The target is Asparagine synthetase domain-containing protein.

Target sequence: MPKRKRNNSDMREEALRHAFVKILMRVPIRNARVFDSRVSLQFFGHKISDKVVMKKEDHVAEWSRRRKEVFIDNKIGERDRKKSFKALCVHEVIEKFLAEKFGLRLDTEAHVVATQKEKEYLESIGGNWRSHELIVYWDWHRLGEH

Starting binder sequence: GVRRLLALMPPEDRAAAAPHVNDEEDGFDFEAMTEDELIQLIEILFRLVKRLLKAGDYDNAEEAAEQAERAVNGIWAIRRRQ

Predicted starting complex, target first:
Amino acid sequence: MPKRKRNNSDMREEALRHAFVKILMRVPIRNARVFDSRVSLQFFGHKISDKVVMKKEDHVAEWSRRRKEVFIDNKIGERDRKKSFKALCVHEVIEKFLAEKFGLRLDTEAHVVATQKEKEYLESIGGNWRSHELIVYWDWHRLGEH
Amino acid sequence: GVRRLLALMPPEDRAAAAPHVNDEEDGFDFEAMTEDELIQLIEILFRLVKRLLKAGDYDNAEEAAEQAERAVNGIWAIRRRQ
């Protein structure tokens, strides 16, 4: 597809959206507490709390558009992957908040910020990001193979 | 200046942000703010940027975003001290 010529206002809006993402990448989450059934944290002074539902989840993790719930694939929550389970809960609740509250684009903006918060949280509880990425990647491929 | 940004804020956001303005410099006094205050200010500024973009006021939206970046630098200055 040929690239459409941008006008000045489109370029300025894209630059501002990029600045948004850069700033959000650096705003910390605080008081994150993740249990098997609930995730809660503070972001931007908002207290965010969602129910955690563990089930077969084809995308490894997802969030509900209808309810205050996040979904984590039940194979992630098994004993050897508990830190990854908690990090994914943080990812989903932050992504949901950014998409719903700030209207960020899901894949290029909200997901990018949520991934950074996932990494920060994982490392704060002693997890290794590279190992976590492999766990998620393996689960994603397992779910896609059937 | 930031007084212009304050004038563009909803009343509740203006009331929360105004105490942090140094009138002589027409800027936020980031170094005197707590982490909680800086986080609140960043959210206020993001709400402002969103409204200004919708209104096509790109000059003020860009200024507000720049102030938000300065505020986040303030958060990390506090955390480096700890």

Every structure and outcome here is computed rather than measured, with each effect judged by comparing modelled interfaces.

Problem: Characterise the predicted binding outcome of Glu43Ile.

Solution: Improved binding is predicted. In binder helix 3, Glu43 rests against the target's Phe44 and His46 and hydrogen-bonds to the latter. Isoleucine keeps only the Phe44 contact, but a compact nonpolar group probably suits that aromatic ring better than a charge does. This design becomes the running best.

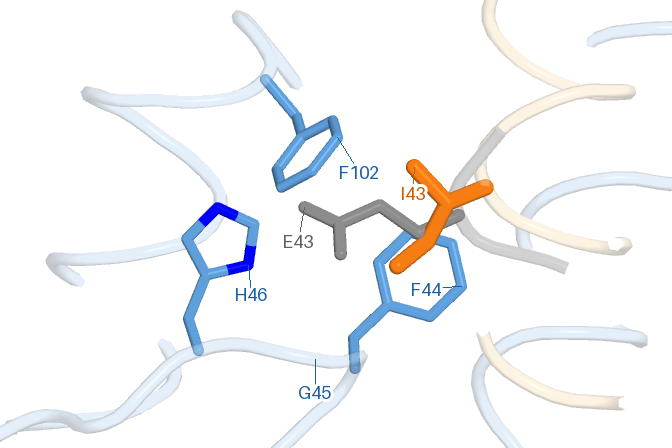
Glu43Ile, with the old side chain gray, the new one orange, and target residues Phe44, Gly45, His46 and Phe102 blue. Dashes in these pictures mark polar contacts in a single prediction; the text counts only contacts that most of the models share.

Problem: Would Ile43Trp be predicted to engage the target better than the running best?

Solution: No, it is predicted to bind far worse. Tryptophan reaches beyond the target's Phe44 to His46, Lys101 and Phe102, and binder Lys50 settles against Phe102. However, binder Trp76 loses its packing on the target's Arg26. The bulky ring may shift the binder's seating, so Ile43 stays.

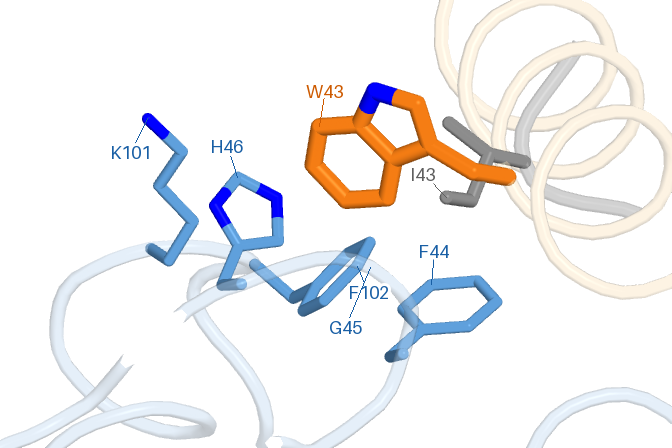
Ile43Trp beside target Phe44, His46, Lys101 and Phe102.

Problem: For predicted binding, is Tyr58Leu an upgrade or a downgrade?

Solution: Neither; it is a sideways move in the model. At this helix 4 position, leucine lies against the target's Ser9 and Arg12 just as tyrosine does, suggesting that the ring and hydroxyl are dispensable. The running best keeps Tyr58.

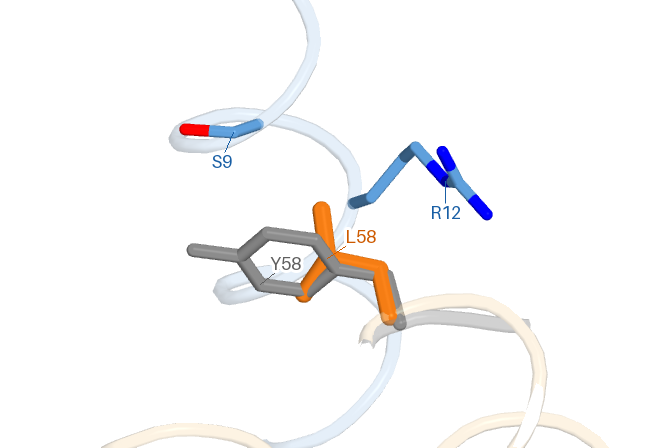
Tyr58Leu beside target Ser9 and Arg12.

Problem: Characterise the predicted effect of Ala68Tyr on binding.

Solution: Predicted binding is severely impaired. Ala68, in binder helix 4, only grazes the target's Ile23, and with tyrosine no reliable bound arrangement emerges. The ring probably has no room between the two proteins, and the mutation is dropped.

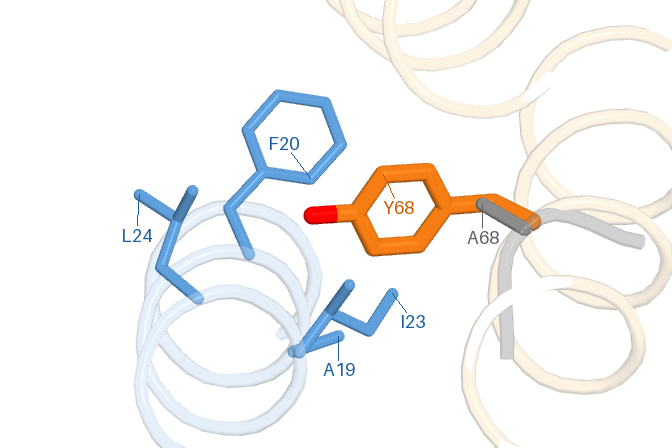
Ala68Tyr laid onto the earlier design's pose, beside target Ala19, Phe20, Ile23 and Leu24.

Problem: Would the predictions prefer Glu35Lys over the running best?

Solution: No, the running best is predicted to bind far better. Glu35, in binder helix 3, forms a salt bridge with the target's Arg30, while the lysine design cannot be placed on the target with confidence. Reversing the charge plausibly turns attraction into repulsion. Glu35 stays.

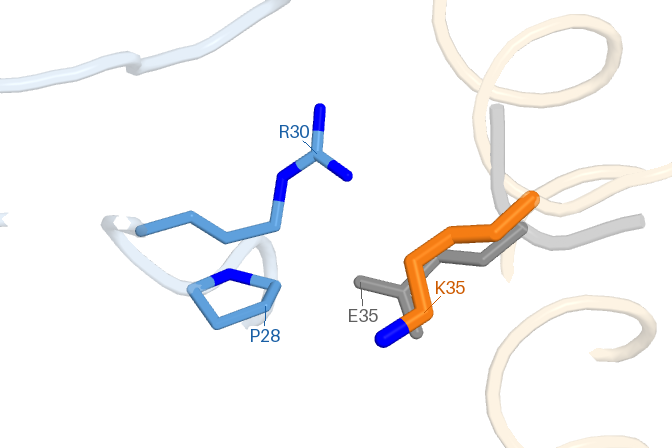
Glu35Lys near target Pro28 and Arg30.

Problem: Is Val49Phe a predicted upgrade or downgrade for binding?

Solution: It is a predicted upgrade. Val49, in binder helix 3, only brushes the target's Leu16, whereas phenylalanine lies against Leu16, Arg17 and Phe20, apparently filling spare room with nonpolar surface.

Other contacts shift too. Binder Phe46 trades the target's Ile23 for Phe102 and Leu104, binder Lys50 gains a hydrogen bond to the Phe102 backbone, and binder Trp76 stops packing against target Arg26. The running best now carries Glu43Ile + Val49Phe.

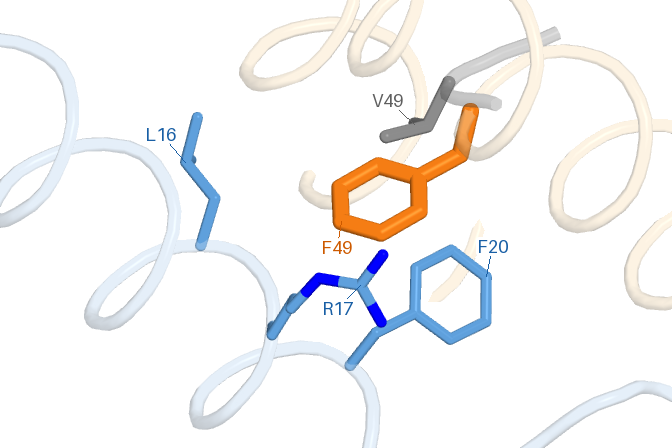
Val49Phe beside target Leu16, Arg17 and Phe20.

Problem: Characterise the modelled binding outcome of Asp36Pro.

Solution: Modelled binding is essentially unchanged. Asp36, in binder helix 3, makes a salt bridge with the target's Arg30, and proline has no lasting target contact. That bridge seems expendable, perhaps because neighbouring Glu35 still supplies negative charge. With no gain, Asp36 is retained.

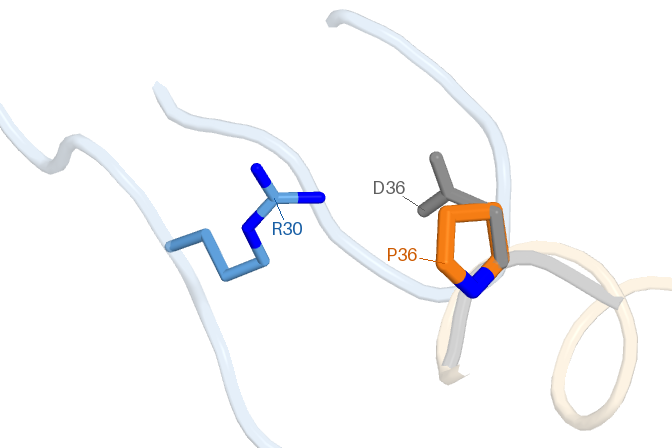
Asp36Pro near target Arg30.

Problem: Would Lys50Ala be expected to outperform the running best?

Solution: No; neither is predicted to bind better. Lys50, in binder helix 3, hydrogen-bonds to the backbone of the target's Phe102, and alanine loses that contact. A bond from a flexible side chain may add little when water can substitute for it. Lys50 remains.

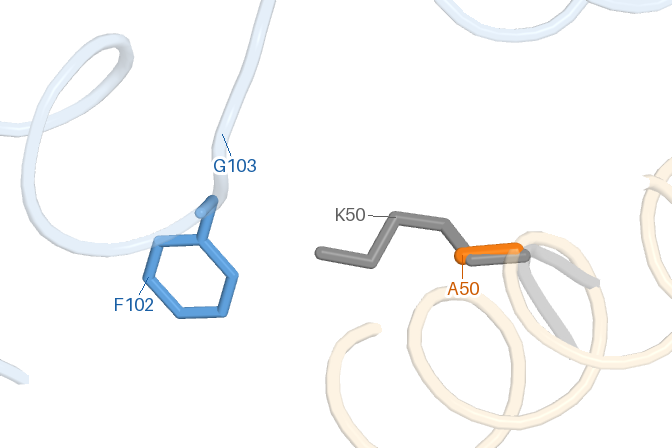
Lys50Ala near target Phe102 and Gly103.

Problem: For predicted binding, is Leu45Phe an upgrade or a downgrade?

Solution: Neither, according to the model. From this helix 3 position, both side chains make only glancing contact with the target's Phe20, so the ring seems to add no useful packing. Leu45 is kept.

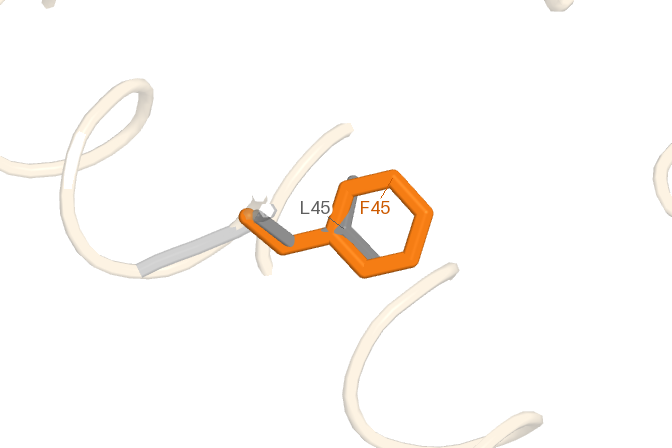
Leu45Phe, with no target residue close enough to be drawn.

Problem: Characterise the predicted binding outcome of Ala68Val.

Solution: Predicted binding is greatly impaired. In the current running best, Ala68 nestles against the target's Phe20 and Ile23, but valine only skims Ile23. Binder Phe49 loses target Arg17, and binder Val72 loses target Ile23 and Val27, although binder Tyr58 gains a hydrogen bond to the target's Ser9 backbone. Even this small branched group appears to wedge the surfaces apart, so Ala68 stays.

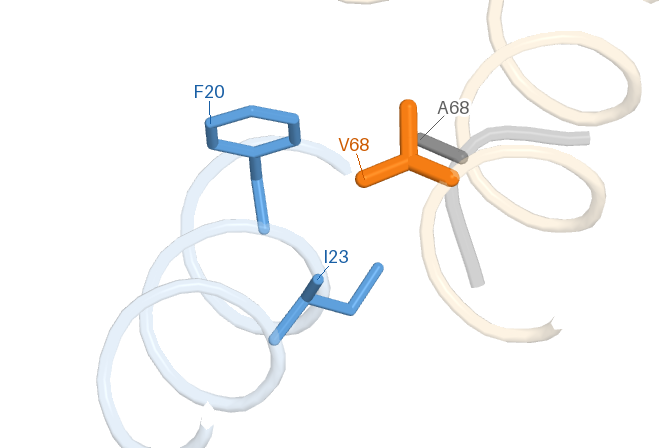
Ala68Val beside target Phe20 and Ile23.

Problem: Would the predictions favor Tyr58Glu over the running best?

Solution: No, its predicted binding is far worse. Tyr58 now covers the target's Ser9, Arg12, Glu13 and Leu16, and glutamate holds on to none of them. Binder Leu53 also loses target Leu16 and Arg17, and binder Val72 loses target Val27. Since leucine was tolerated, the site probably needs nonpolar bulk, and the target's Glu13 may repel an acid. Tyr58 is retained.

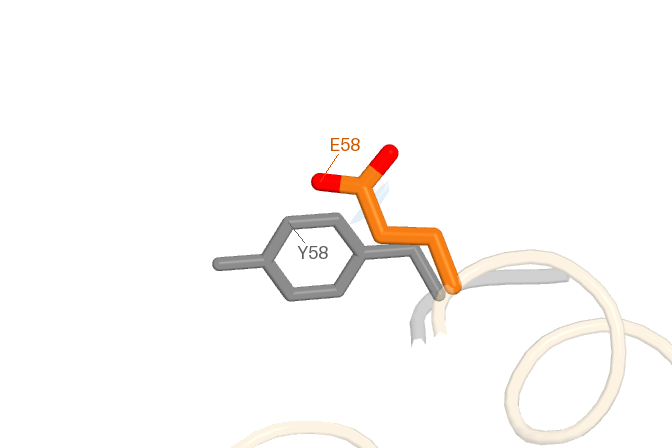
Tyr58Glu, with the old binder laid onto the new pose and no target residue close enough to be drawn.

Problem: Is Phe46His an upgrade or a downgrade in modelled binding?

Solution: Neither; the modelled result is about level. Phe46, in binder helix 3, sits against the target's Phe20, Phe102 and Leu104. Histidine keeps both phenylalanines and exchanges Leu104 for Phe44, so a more polar flat ring seems adequate in this aromatic cluster. Phe46 stays.

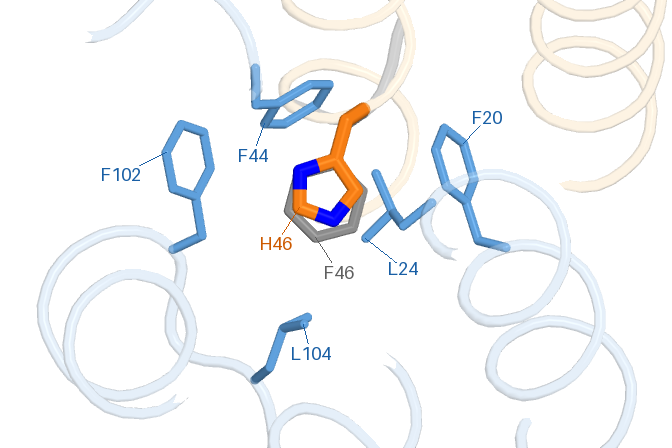
Phe46His among target Phe20, Leu24, Phe44, Phe102 and Leu104.

Problem: Characterise the predicted effect of Ala68Gly on binding.

Solution: Predicted binding is about the same. Alanine's packing against the target's Phe20 and Ile23 dwindles to a light touch on Ile23, and binder Trp76 loses target Pro28. Smallness seems to matter more here than the methyl group's contacts. The running best keeps Ala68.

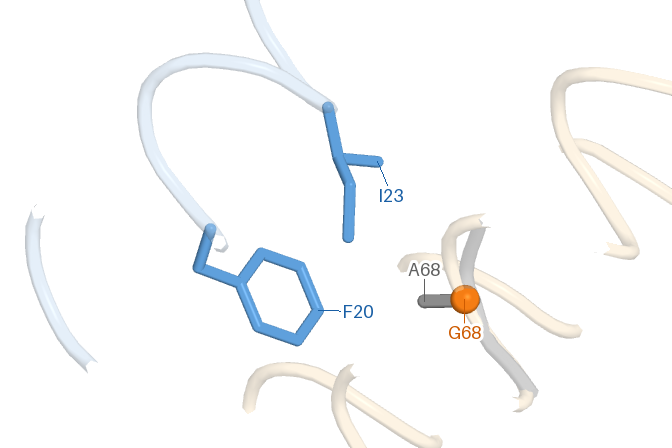
Ala68Gly beside target Phe20 and Ile23.

Problem: Would Ala68Leu be predicted to engage the target better than the running best?

Solution: No, the running best is far ahead in predicted binding. Leucine keeps the target's Ile23 but loses Phe20. Across binder helix 3, Ile39 moves from target Phe44 to Arg30, Phe46 trades Leu104 for Phe44, and Phe49 loses Arg17. As with tyrosine and valine, excess bulk probably disturbs the fit, and the mutation is discarded.

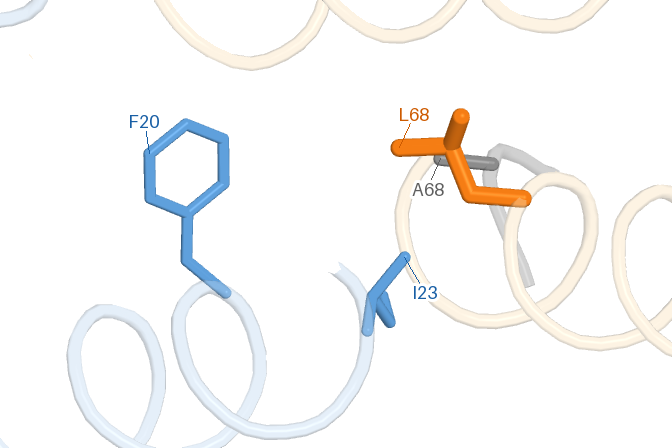
Ala68Leu beside target Phe20 and Ile23.

Problem: For predicted binding, is Glu69Ser an upgrade or a downgrade?

Solution: It is a sideways move in the prediction. Glutamate and serine both touch the target's Ile23 from binder helix 4, suggesting that this contact needs neither length nor charge. Glu69 remains.

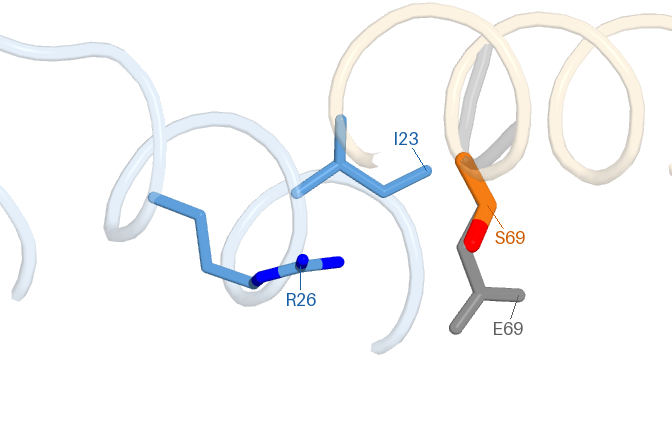
Glu69Ser near target Ile23 and Arg26.

Problem: Characterise the modelled binding outcome of Ala61Trp.

Solution: Modelled binding is severely impaired. Ala61, in binder helix 4, lightly touches the target's Leu16, and tryptophan leaves no dependable model of the complex. A light contact need not mean free space, and the large ring probably collides with the target helix. Ala61 stays.

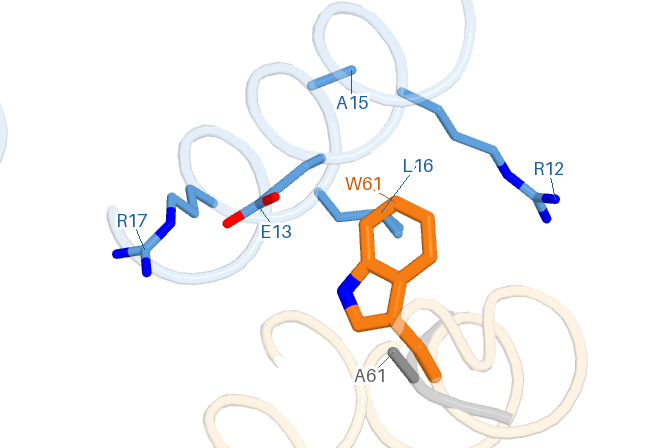
Ala61Trp laid onto the earlier design's pose, near target Arg12, Glu13, Ala15, Leu16 and Arg17.

Problem: Would the predictions prefer Asn22Asp over the running best?

Solution: No; predicted binding is similar for both. Position 22 lies in a binder loop where neither residue makes lasting contact with the target, so the added charge probably has little to act on. Asn22 is kept.

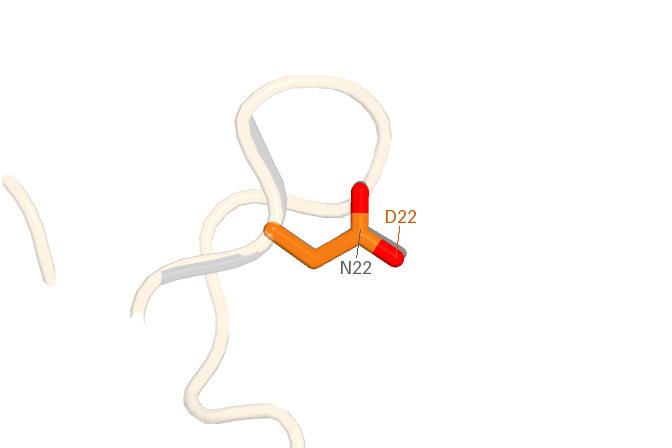
Asn22Asp, with no target residue close enough to be drawn.

Problem: Is Glu69Asp a predicted upgrade or downgrade for binding?

Solution: Neither is predicted. Aspartate keeps glutamate's contact with the target's Ile23 and adds a salt bridge to Arg26. The contacts do not explain why this brings no benefit. The running best retains Glu69.

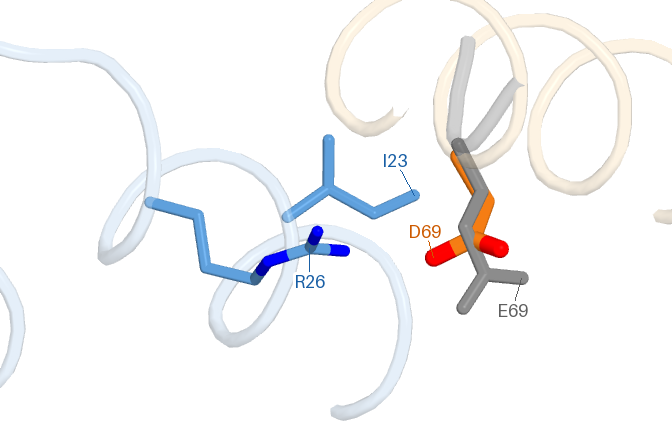
Glu69Asp near target Ile23 and Arg26.

Problem: Characterise the predicted binding outcome of Ala65Arg.

Solution: Predicted binding hardly changes. Ala65, in binder helix 4, rests on the target's Phe20, and arginine keeps that contact while adding Ala19. Its flexible chain may lie along the surface with the charge turned toward water. The mutation is not carried forward.

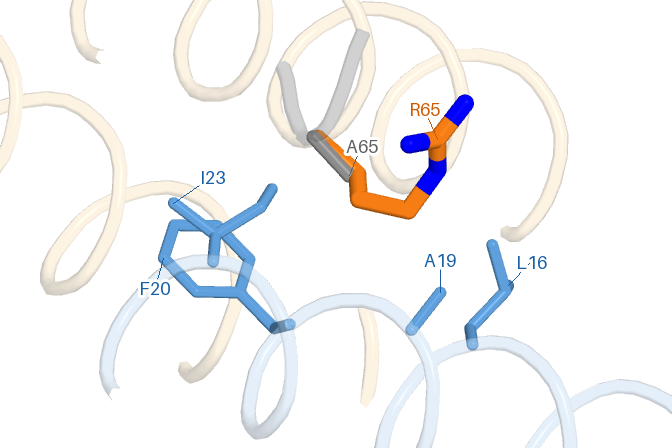
Ala65Arg beside target Leu16, Ala19, Phe20 and Ile23.

The best design overall is Glu43Ile + Val49Phe, which has a confidently modelled interface and is predicted to bind far better than the starting binder.

Final binder sequence: GVRRLLALMPPEDRAAAAPHVNDEEDGFDFEAMTEDELIQLIIILFRLFKRLLKAGDYDNAEEAAEQAERAVNGIWAIRRRQ

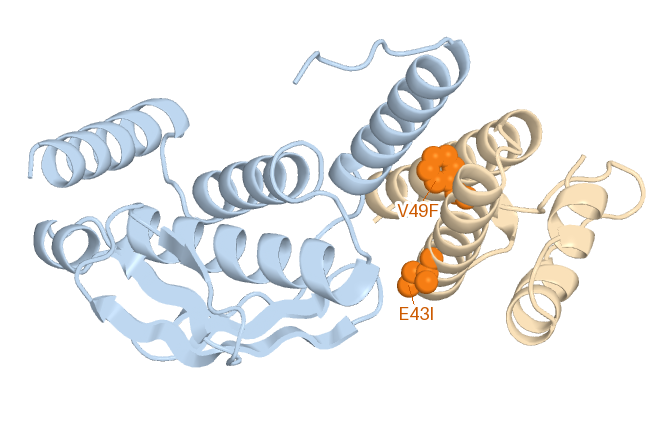
The whole final complex, with the target pale blue, the binder pale orange, and side chains that differ from the start as orange spheres.

Against this target, the predictions favor well-fitted nonpolar side chains on binder helices 3 and 4. Position 43 suits a compact one, such as isoleucine, against the target's Phe44 and Phe102. Position 49 suits phenylalanine against target Leu16, Arg17 and Phe20, and position 46 accepts phenylalanine or histidine among the target's aromatic rings. At position 58, tyrosine or leucine covers target Ser9 and Arg12.

Binder Leu53, Val72 and Trp76 extend the modelled interface, and Asp59 and Glu62 pair with the target's Arg12, though none of these was mutated. The polar contacts tested at binder positions 36, 50 and 69 make little predicted difference.

The predictions also favor keeping binder positions 61 and 68 small where they face the target's Leu16, Phe20 and Ile23, and retaining Glu35 near its Arg30. They argue against tryptophan at 43 or 61, anything larger than alanine at 68, glutamate at 58 and lysine at 35.